# Reading a nanobody interface against an Hpt domain

The target was an Hpt domain-containing protein from Pseudodesulfovibrio. Its binding site lay on helices, where hydrophobic side chains sat among charged ones, many of them acidic.

Target sequence: MTRDLFDDKQFLASIAYDDELAVELIDAFLEDAPRRVRDLDAALEAGRAETAAKLSHSLKGMCGVVRSDSLSRLALEMEYAGREGRLDALREKFVRFTDALDQVAGLMTAFKREH

Starting nanobody, 126 residues: QVQLQESGGGLVMTGGSLRLSCAVSGRTLSTSGVAWFRQAPGKEREFVSGMRLSTGSTYSADSVKDRFTISRDKTKNTVYLQMNSLKPEDTAVYYCAAGILFFELMEGRLGAGSYWGQGTQVTVSS

This is the structural model for those sequences.
């Protein structure tokens, strides 16, 4: 069973097919999500599980706005692992999150070219 | 922290070959990719070739994709750039870089979480 990385139809529907807003939201996501990822990596390096959980929660919200079920689910799992102090589990899920984010970024870049 | 050490540069004749090495050390668990960049005098640093570590997928700039090959040795934590059919325009300082997000690395975006080596000089003479 494969989760959707970026559901462009659902995303457009969620904002009433406003192409200008869609590009604006994608641009914000592609700028802001990497910042959160870098902060999360630093938190993991420092062993700060509570900080990592808060950053994961922020990523979950951002991924929901752009309708990435795969990223949102991974971010939720990372949040729970952080709340439980399970940094090794969080780091493992973080690797999967960054791989998925790379793929989502490619889909979003293609989306922007067509809209 | 992640540390990157390039080696293998030098002087080579047009048409020759070189293999660059990038030894990666430190905490690499969250690194999603490694890429090679180059910077010729007076020019902007440009992407040469990169590898997504999770899949082994590789990407190269059009100007080099039929002459340069990126590869890795997981057991030595080392990434290589095999450069064949070298031309004078390949003369540059070559840098390896590592990052948490491969798409940003390919675009040359550098922030916290991105790491660079000090570079190795490649000079291709006529």
């Amino acid at each position: 069973m494969t989760r959707d990385l970026f559901d462009d139809k659902q995303f457009l529907a969620s904002i009433a097919y406003d192409d200008e807003l869609a590009v604006e939201l994608i641009d914000a996501f592609l700028e802001d999500a990497p910042r959160r990822v870098r902060d999360l990596d630093a938190a993991l390096e420092a062993g700060r599980a509570e900080t990592a959980a808060k950053l994961s929660h922020s990523l979950k919200g951002m991924c929901g706005v752009v309708r990435s079920d795969s990223l949102s689910r991974l971010a939720l799992e990372m949040e729970y692992a952080g709340r439980e102090g399970r940094l090794d589990a969080l780091r493992e899920k973080f690797v999967r999150f960054t791989d998925a984010l790379d793929q989502v970024a490619g889909l979003m870049t293609a989306f922007k070219r067509e809209h | 922290q992640v540390q990157l050490q390039e080696s293998g540069g030098g002087l080579v004749m047009t048409g020759g070959s070189l293999r660059l090495s990038c030894a990666v050390s430190g905490r690499t668990l969250s690194t999603s990719g490694v890429a090679w960049f180059r910077q010729a005098p007076g020019k902007e640093r440009e992407f040469v070739s990169g590898m997504r570590l999770s899949t082994g997928s590789t990407y190269s700039a059009d100007s080099v994709k039929d002459r340069f090959t990126i590869s890795r040795d997981k057991t030595k934590n080392t990434v290589y750039l095999q450069m064949n059919s070298l031309k004078p325009e390949d003369t540059a300082v070559y840098y390896c870089a590592a990052g948490i997000l491969f798409f940003e690395l390919m675009e040359g975006r550098l922030g916290a979480g991105s790491y660079w080596g000090q570079g190795t000089q490649v000079t291709v003479s006529s």

All structures and binding effects described here were computed, not measured. Residues are numbered sequentially along each chain, without an antibody numbering scheme. Substitutions always refer to the binder, and each trial was compared with the parent, the best design up to that point.

## CDR3 and the flanking CDR1 loop

The first trial was F102L in CDR3, where the binder's phenylalanine formed a backbone hydrogen bond to target D102. Scoring suggested far better binding, and this variant became the parent. Leucine kept the same bond. A smaller, nonaromatic side chain may have suited the loop better, though the contacts did not explain the gain.

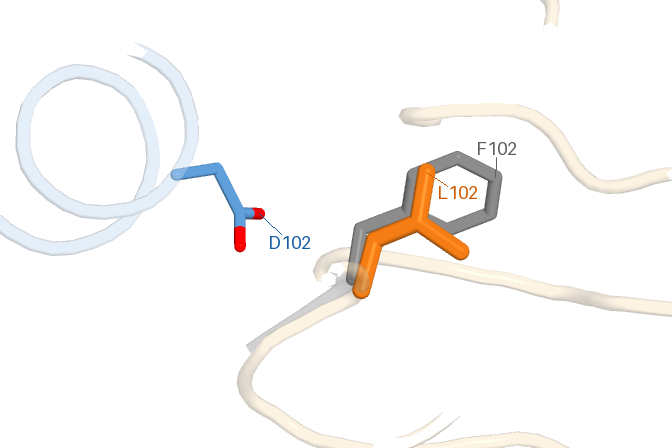
F102L beside target D102, with the old side chain in gray, the new one in orange and target residues in blue. Only one of the repeated predictions is pictured each time, with dashes for its possible hydrogen bonds; the text goes by what most predictions agree on, which may be fewer bonds.

L29Y replaced a CDR1 leucine that only grazed target V95. With this substitution, the modelled complex stayed about as strong, and the parent was retained. Tyrosine rested against target R91, apparently a peripheral contact of little net value.

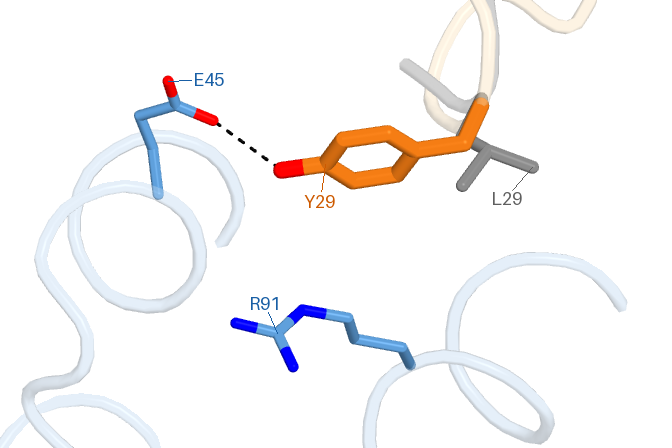
L29Y with target E45 and R91.

L101I altered a CDR3 leucine nestled among target P34, V37, T98 and L101. The prediction was that it left the binder holding less tightly. Isoleucine missed target V37, and binder F103 lost its packing against target D102. Isoleucine branches closer to the backbone than leucine, which probably fitted this largely hydrophobic patch less well.

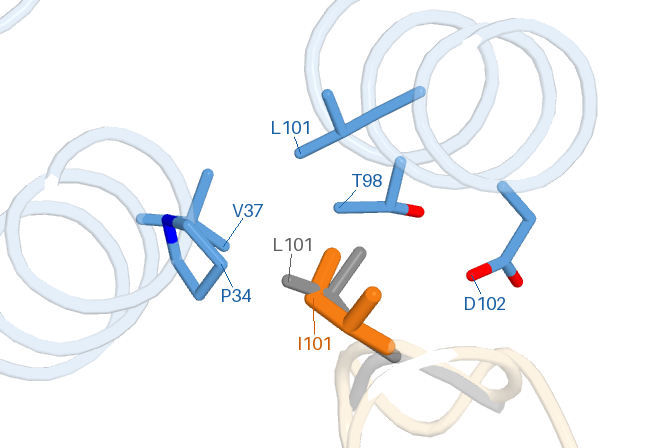
L101I with target P34, V37, T98, L101 and D102.

G113D added an acid where a CDR3 glycine had brushed target R38. The variant was predicted to bind worse. Aspartate met target P34, and new contacts appeared elsewhere, including a salt bridge from binder R52 to target D99. However, binder I100 lost target D41, and binder L101 lost target V37 and T98. Making room for a side chain may have displaced the loop's central packing.

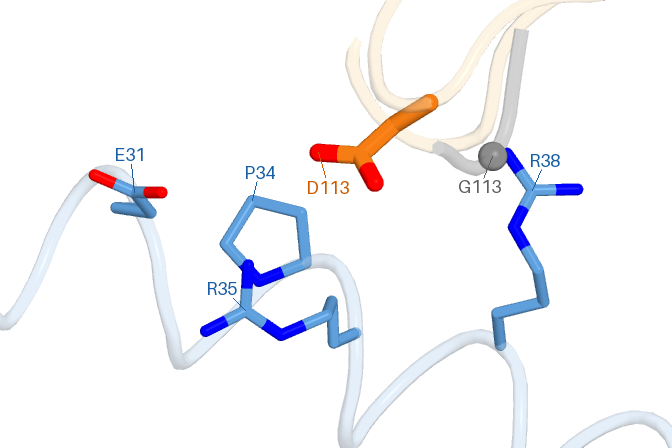
G113D with target E31, P34, R35 and R38, the old binder laid onto the new pose.

## The charged residues around the site

L102K put a positive charge on the residue whose backbone bonded to target D102. The computed call was weaker binding. That bond survived, but the pose shifted, binder S30 lost its hydrogen bond to target D41, and binder R52 lost its packing against target D102. Lysine formed no salt bridge that might have compensated.

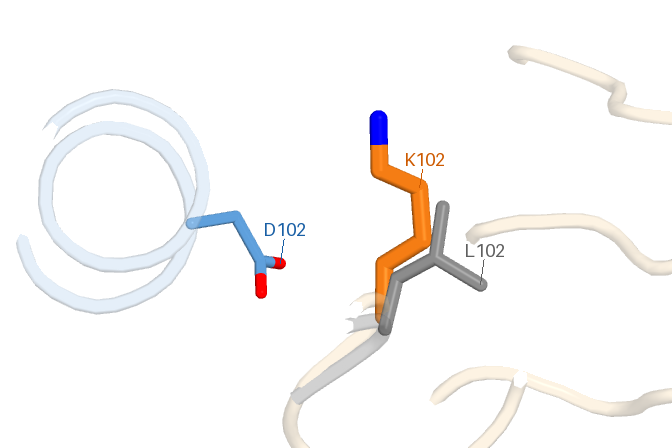
L102K beside target D102.

R52Y exchanged a CDR2 arginine that lay against target D99 and D102. In the model, this seemed to hurt binding badly, and no reliable pose emerged. A stiff, neutral ring was probably a poor substitute for a flexible cation beside two aspartates.

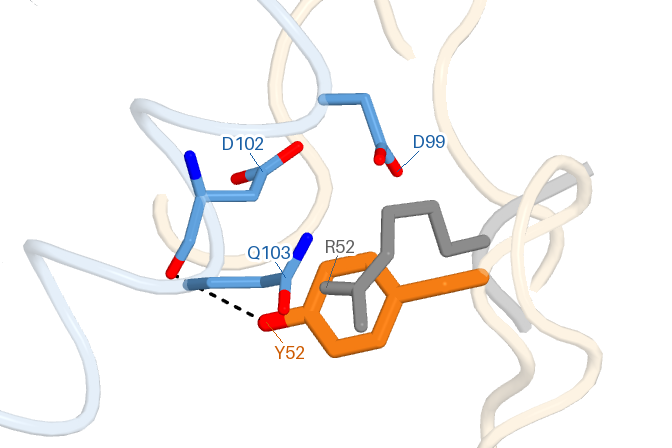
R52Y with target D99, D102 and Q103.

E104A trimmed a CDR3 glutamate that touched target P34 and formed a salt bridge with target R38. Scoring pointed to far poorer binding. Alanine made no lasting contact, the pose moved, and binder L101 lost target V37. Binder R109 gained contacts with target D27 and L30, and binder F103 with target G106, without making up the loss. The original salt bridge likely held the loop in register.

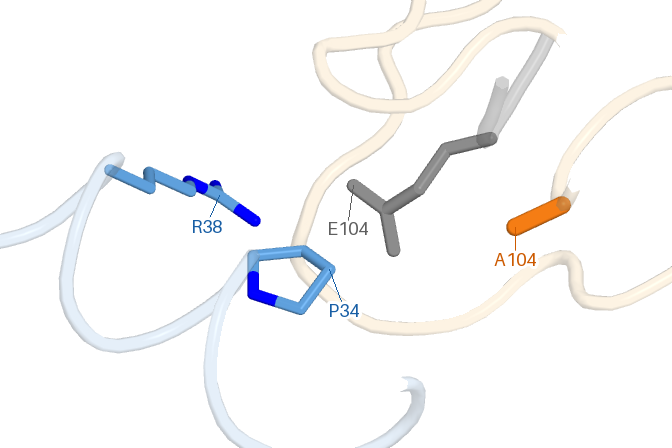
E104A with target P34 and R38.

## The middle of CDR3

I100Y+L101S changed two neighbors: the isoleucine touched target V37 and D41, and the leucine touched target P34, V37, T98 and L101. Owing to the pair, the predicted complex weakened sharply, with no dependable pose. Tyrosine may have crowded the surface while serine left a gap, but their effects could not be separated.

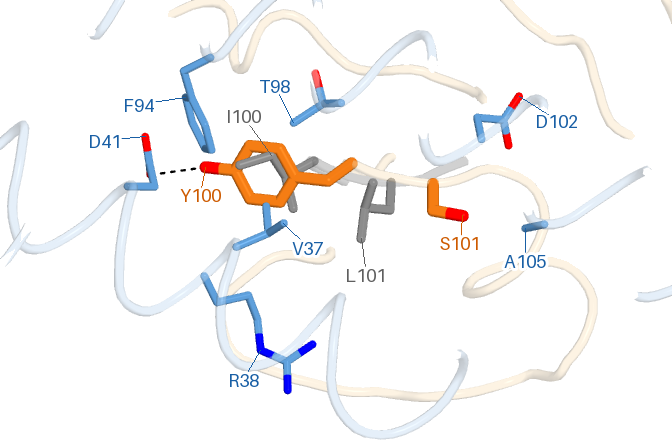
I100Y+L101S with target V37, R38, D41, F94, T98, D102 and A105.

L101G removed that same leucine side chain from its patch around target V37. By the calculation, it left the binder attached far less tightly, and its placement was uncertain. Glycine buries little surface and loosens a backbone, so this single substitution suggested that the leucine was an anchor.

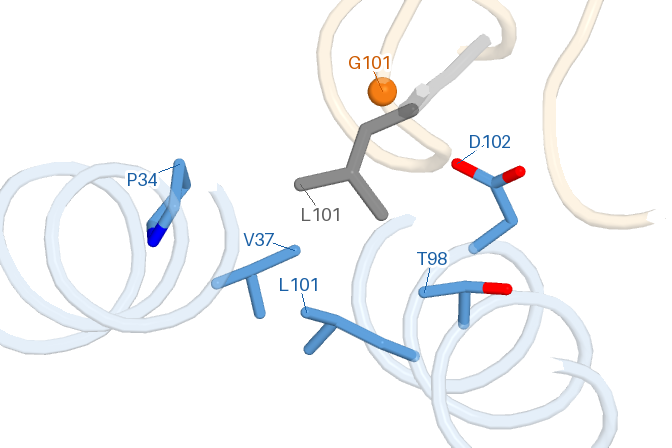
L101G with target P34, V37, T98, L101 and D102, the variant laid onto the parent's pose.

L102R introduced arginine at the position bonded through its backbone to target D102. This variant was expected to bind worse. The bond persisted and binder R52 gained a salt bridge to target D99, so the contacts did not account for the decline. Taken with lysine and phenylalanine, the result suggested a preference for a moderately sized aliphatic residue.

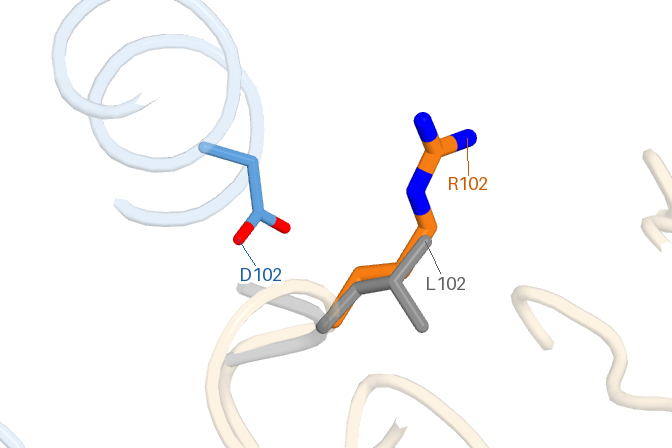
L102R beside target D102.

L101S+F103Y changed the leucine on the target V37 patch and a phenylalanine that touched target L30, P34, D102 and A105, also bonding to that aspartate through its backbone. Predicted binding fell steeply, and the model could not settle on a pose. Given the glycine result, losing leucine might have been enough, leaving tyrosine's own effect unknown.

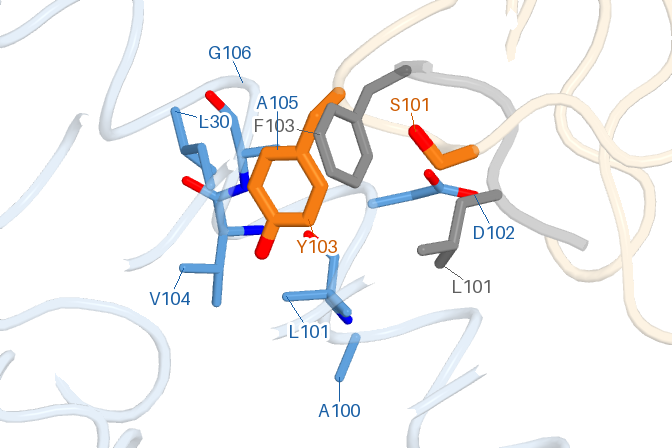
L101S+F103Y with target L30, A100, L101, D102, V104, A105 and G106, the variant laid onto the parent's pose.

S30D+L101V replaced a CDR1 serine hydrogen-bonded to target D41, along with the leucine contacting target P34, V37, T98 and L101. The pair appeared very damaging to computed binding, and no trustworthy pose resulted. The new aspartate could have repelled target D41, and valine could have been too short, but neither was tested alone.

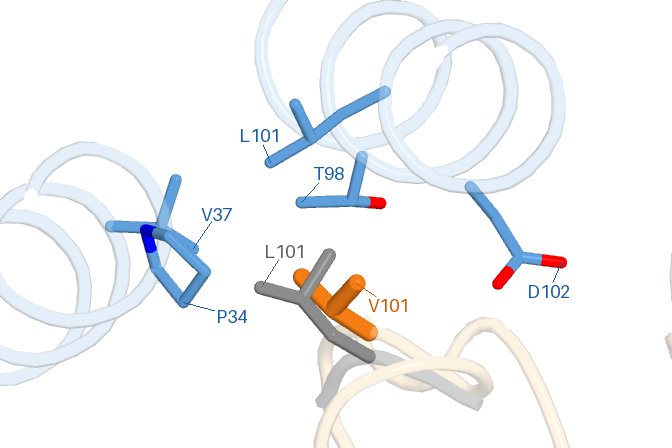
L101V, from S30D+L101V, with target P34, V37, T98, L101 and D102.

## CDR1 and CDR2 along the target helix

T31S removed a methyl group from a CDR1 residue with no consistent target contact. Scoring suggested better binding, and the substitution joined F102L in the parent. Serine touched target V95, while binder R52 gained packing and a hydrogen bond with target T98 and a salt bridge with target D99. Binder S30 lost its bond to target D41. The smaller residue may have let both loops settle closer to the helix.

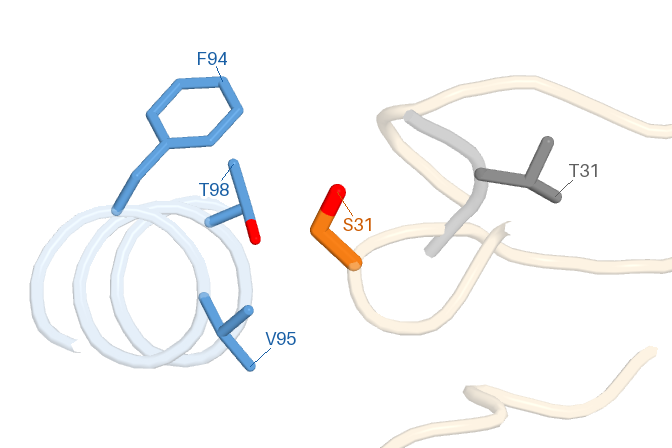
T31S with target F94, V95 and T98, the old binder laid onto the new pose.

R52A truncated the arginine that now bonded to target T98 and formed salt bridges with target D99 and D102. As a result, the modelled complex weakened. Alanine scarcely reached target D99, and binder A112 lost its backbone bond to target R38, although binder F103 gained contact with target L101. Both replacements at position 52 removed the charge, and tyrosine's bulk may have added a further penalty.

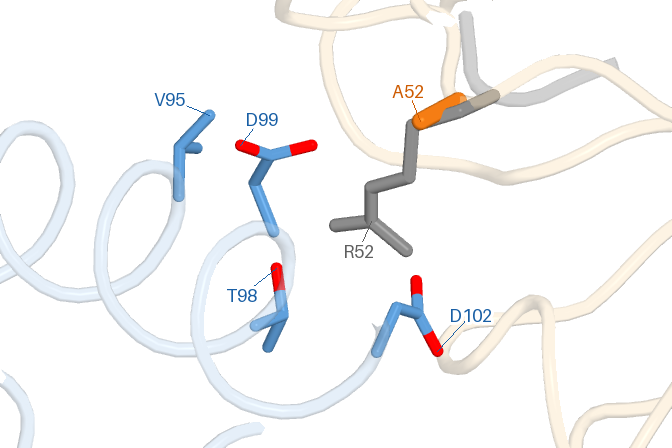
R52A with target V95, T98, D99 and D102.

## The loops at the edges of the site

S32Q+L110F changed a CDR1 residue and a CDR3 residue, neither in steady contact with the target. The pair was predicted to leave the binder holding far more tightly, and both were carried forward. Glutamine reached target V95, while phenylalanine made no regular contact. Binder L29 gained packing against target R91 and V95, and binder S30 recovered its bond to target D41. Binder R27 lost a salt bridge to target D41, and binder A112 lost its bond to target R38. Better seating of CDR1 was a plausible cause, but neither substitution could be credited alone.

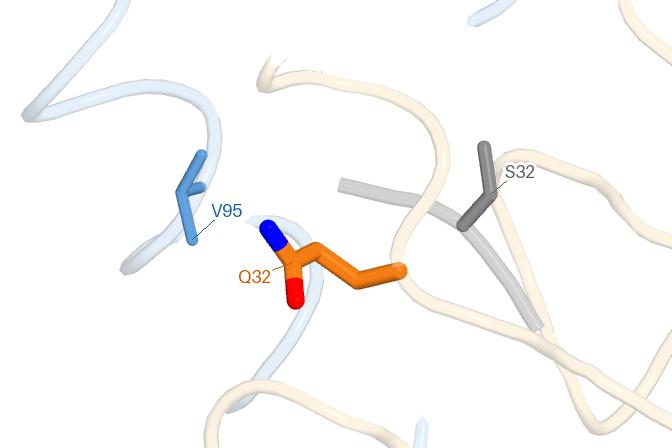
S32Q, from S32Q+L110F, beside target V95.

F103R+A112E replaced the ring lying against target L30, P34, D102 and A105, and an alanine that skimmed target R38. The variant was computed to bind far worse. Arginine kept the backbone bond to target D102 but lost target L30 and P34, while glutamate bonded to target R38 through its backbone. Binder L29 and S30 also lost packing. Reduced hydrophobic coverage may have contributed, though the substitutions were not separated.

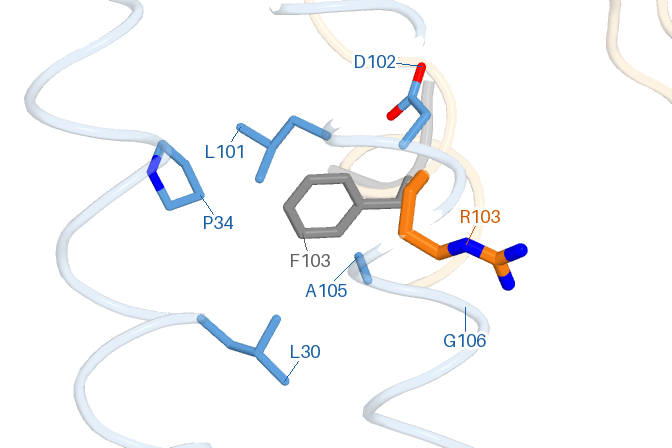
F103R, from F103R+A112E, with target L30, P34, L101, D102, A105 and G106.

L101I was tried on the updated parent, whose leucine still touched target P34, V37, T98 and L101. This time the prediction was much weaker binding. Isoleucine retained only target T98. Binder L29 lost target R91 and V95, and binder S30 lost target D41, which paired with binder R27 instead. A poor fit in CDR3 seemed to spread to CDR1.

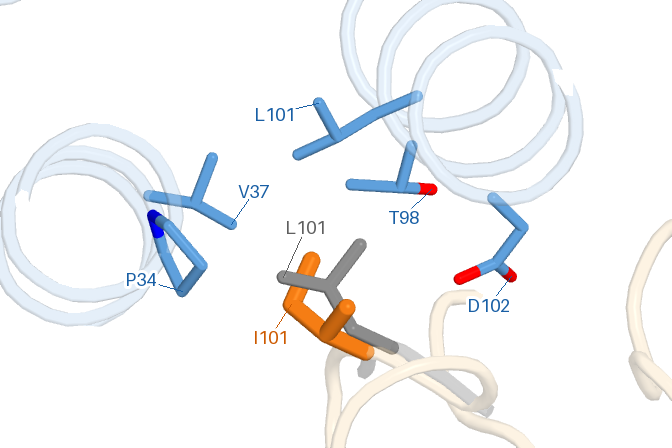
L101I in the updated parent, with target P34, V37, T98, L101 and D102.

## What the target favors

The best design carried T31S+S32Q+F102L+L110F. It had a confidently modelled interface and was predicted to bind far better than the starting nanobody.

Final sequence: QVQLQESGGGLVMTGGSLRLSCAVSGRTLSSQGVAWFRQAPGKEREFVSGMRLSTGSTYSADSVKDRFTISRDKTKNTVYLQMNSLKPEDTAVYYCAAGILLFELMEGRFGAGSYWGQGTQVTVSS

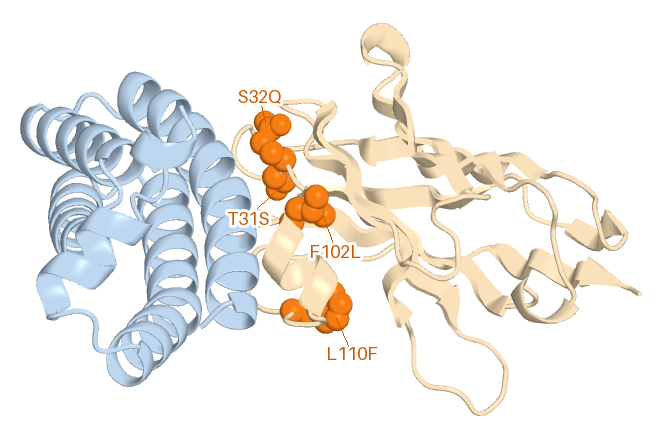
The final complex, with the target in pale blue, the binder in pale orange and side chains that differ from the start as orange spheres.

The predictions favor a hydrophobic CDR3 core held between charge pairs. Binder position 101 wants leucine against target P34, V37, T98 and L101, and even its isomer fell short. Binder I100 and F103 extend that packing, although they were changed only in combinations. At binder position 102, where the backbone makes the contact, leucine is preferred to phenylalanine, lysine or arginine.

On either side, the models favor binder R52 facing target D99 and D102, and binder E104 facing target R38. In CDR1, they favor serine at position 31, with binder S30 bonded to target D41. Binder Q32 against target V95 is supported only together with F110.

The changes to avoid, by these predictions, are shrinking or reshaping binder L101, removing either charged partner, and replacing binder G113 with aspartate. Added charges brought no predicted benefit in any variant tried, even beside oppositely charged target residues.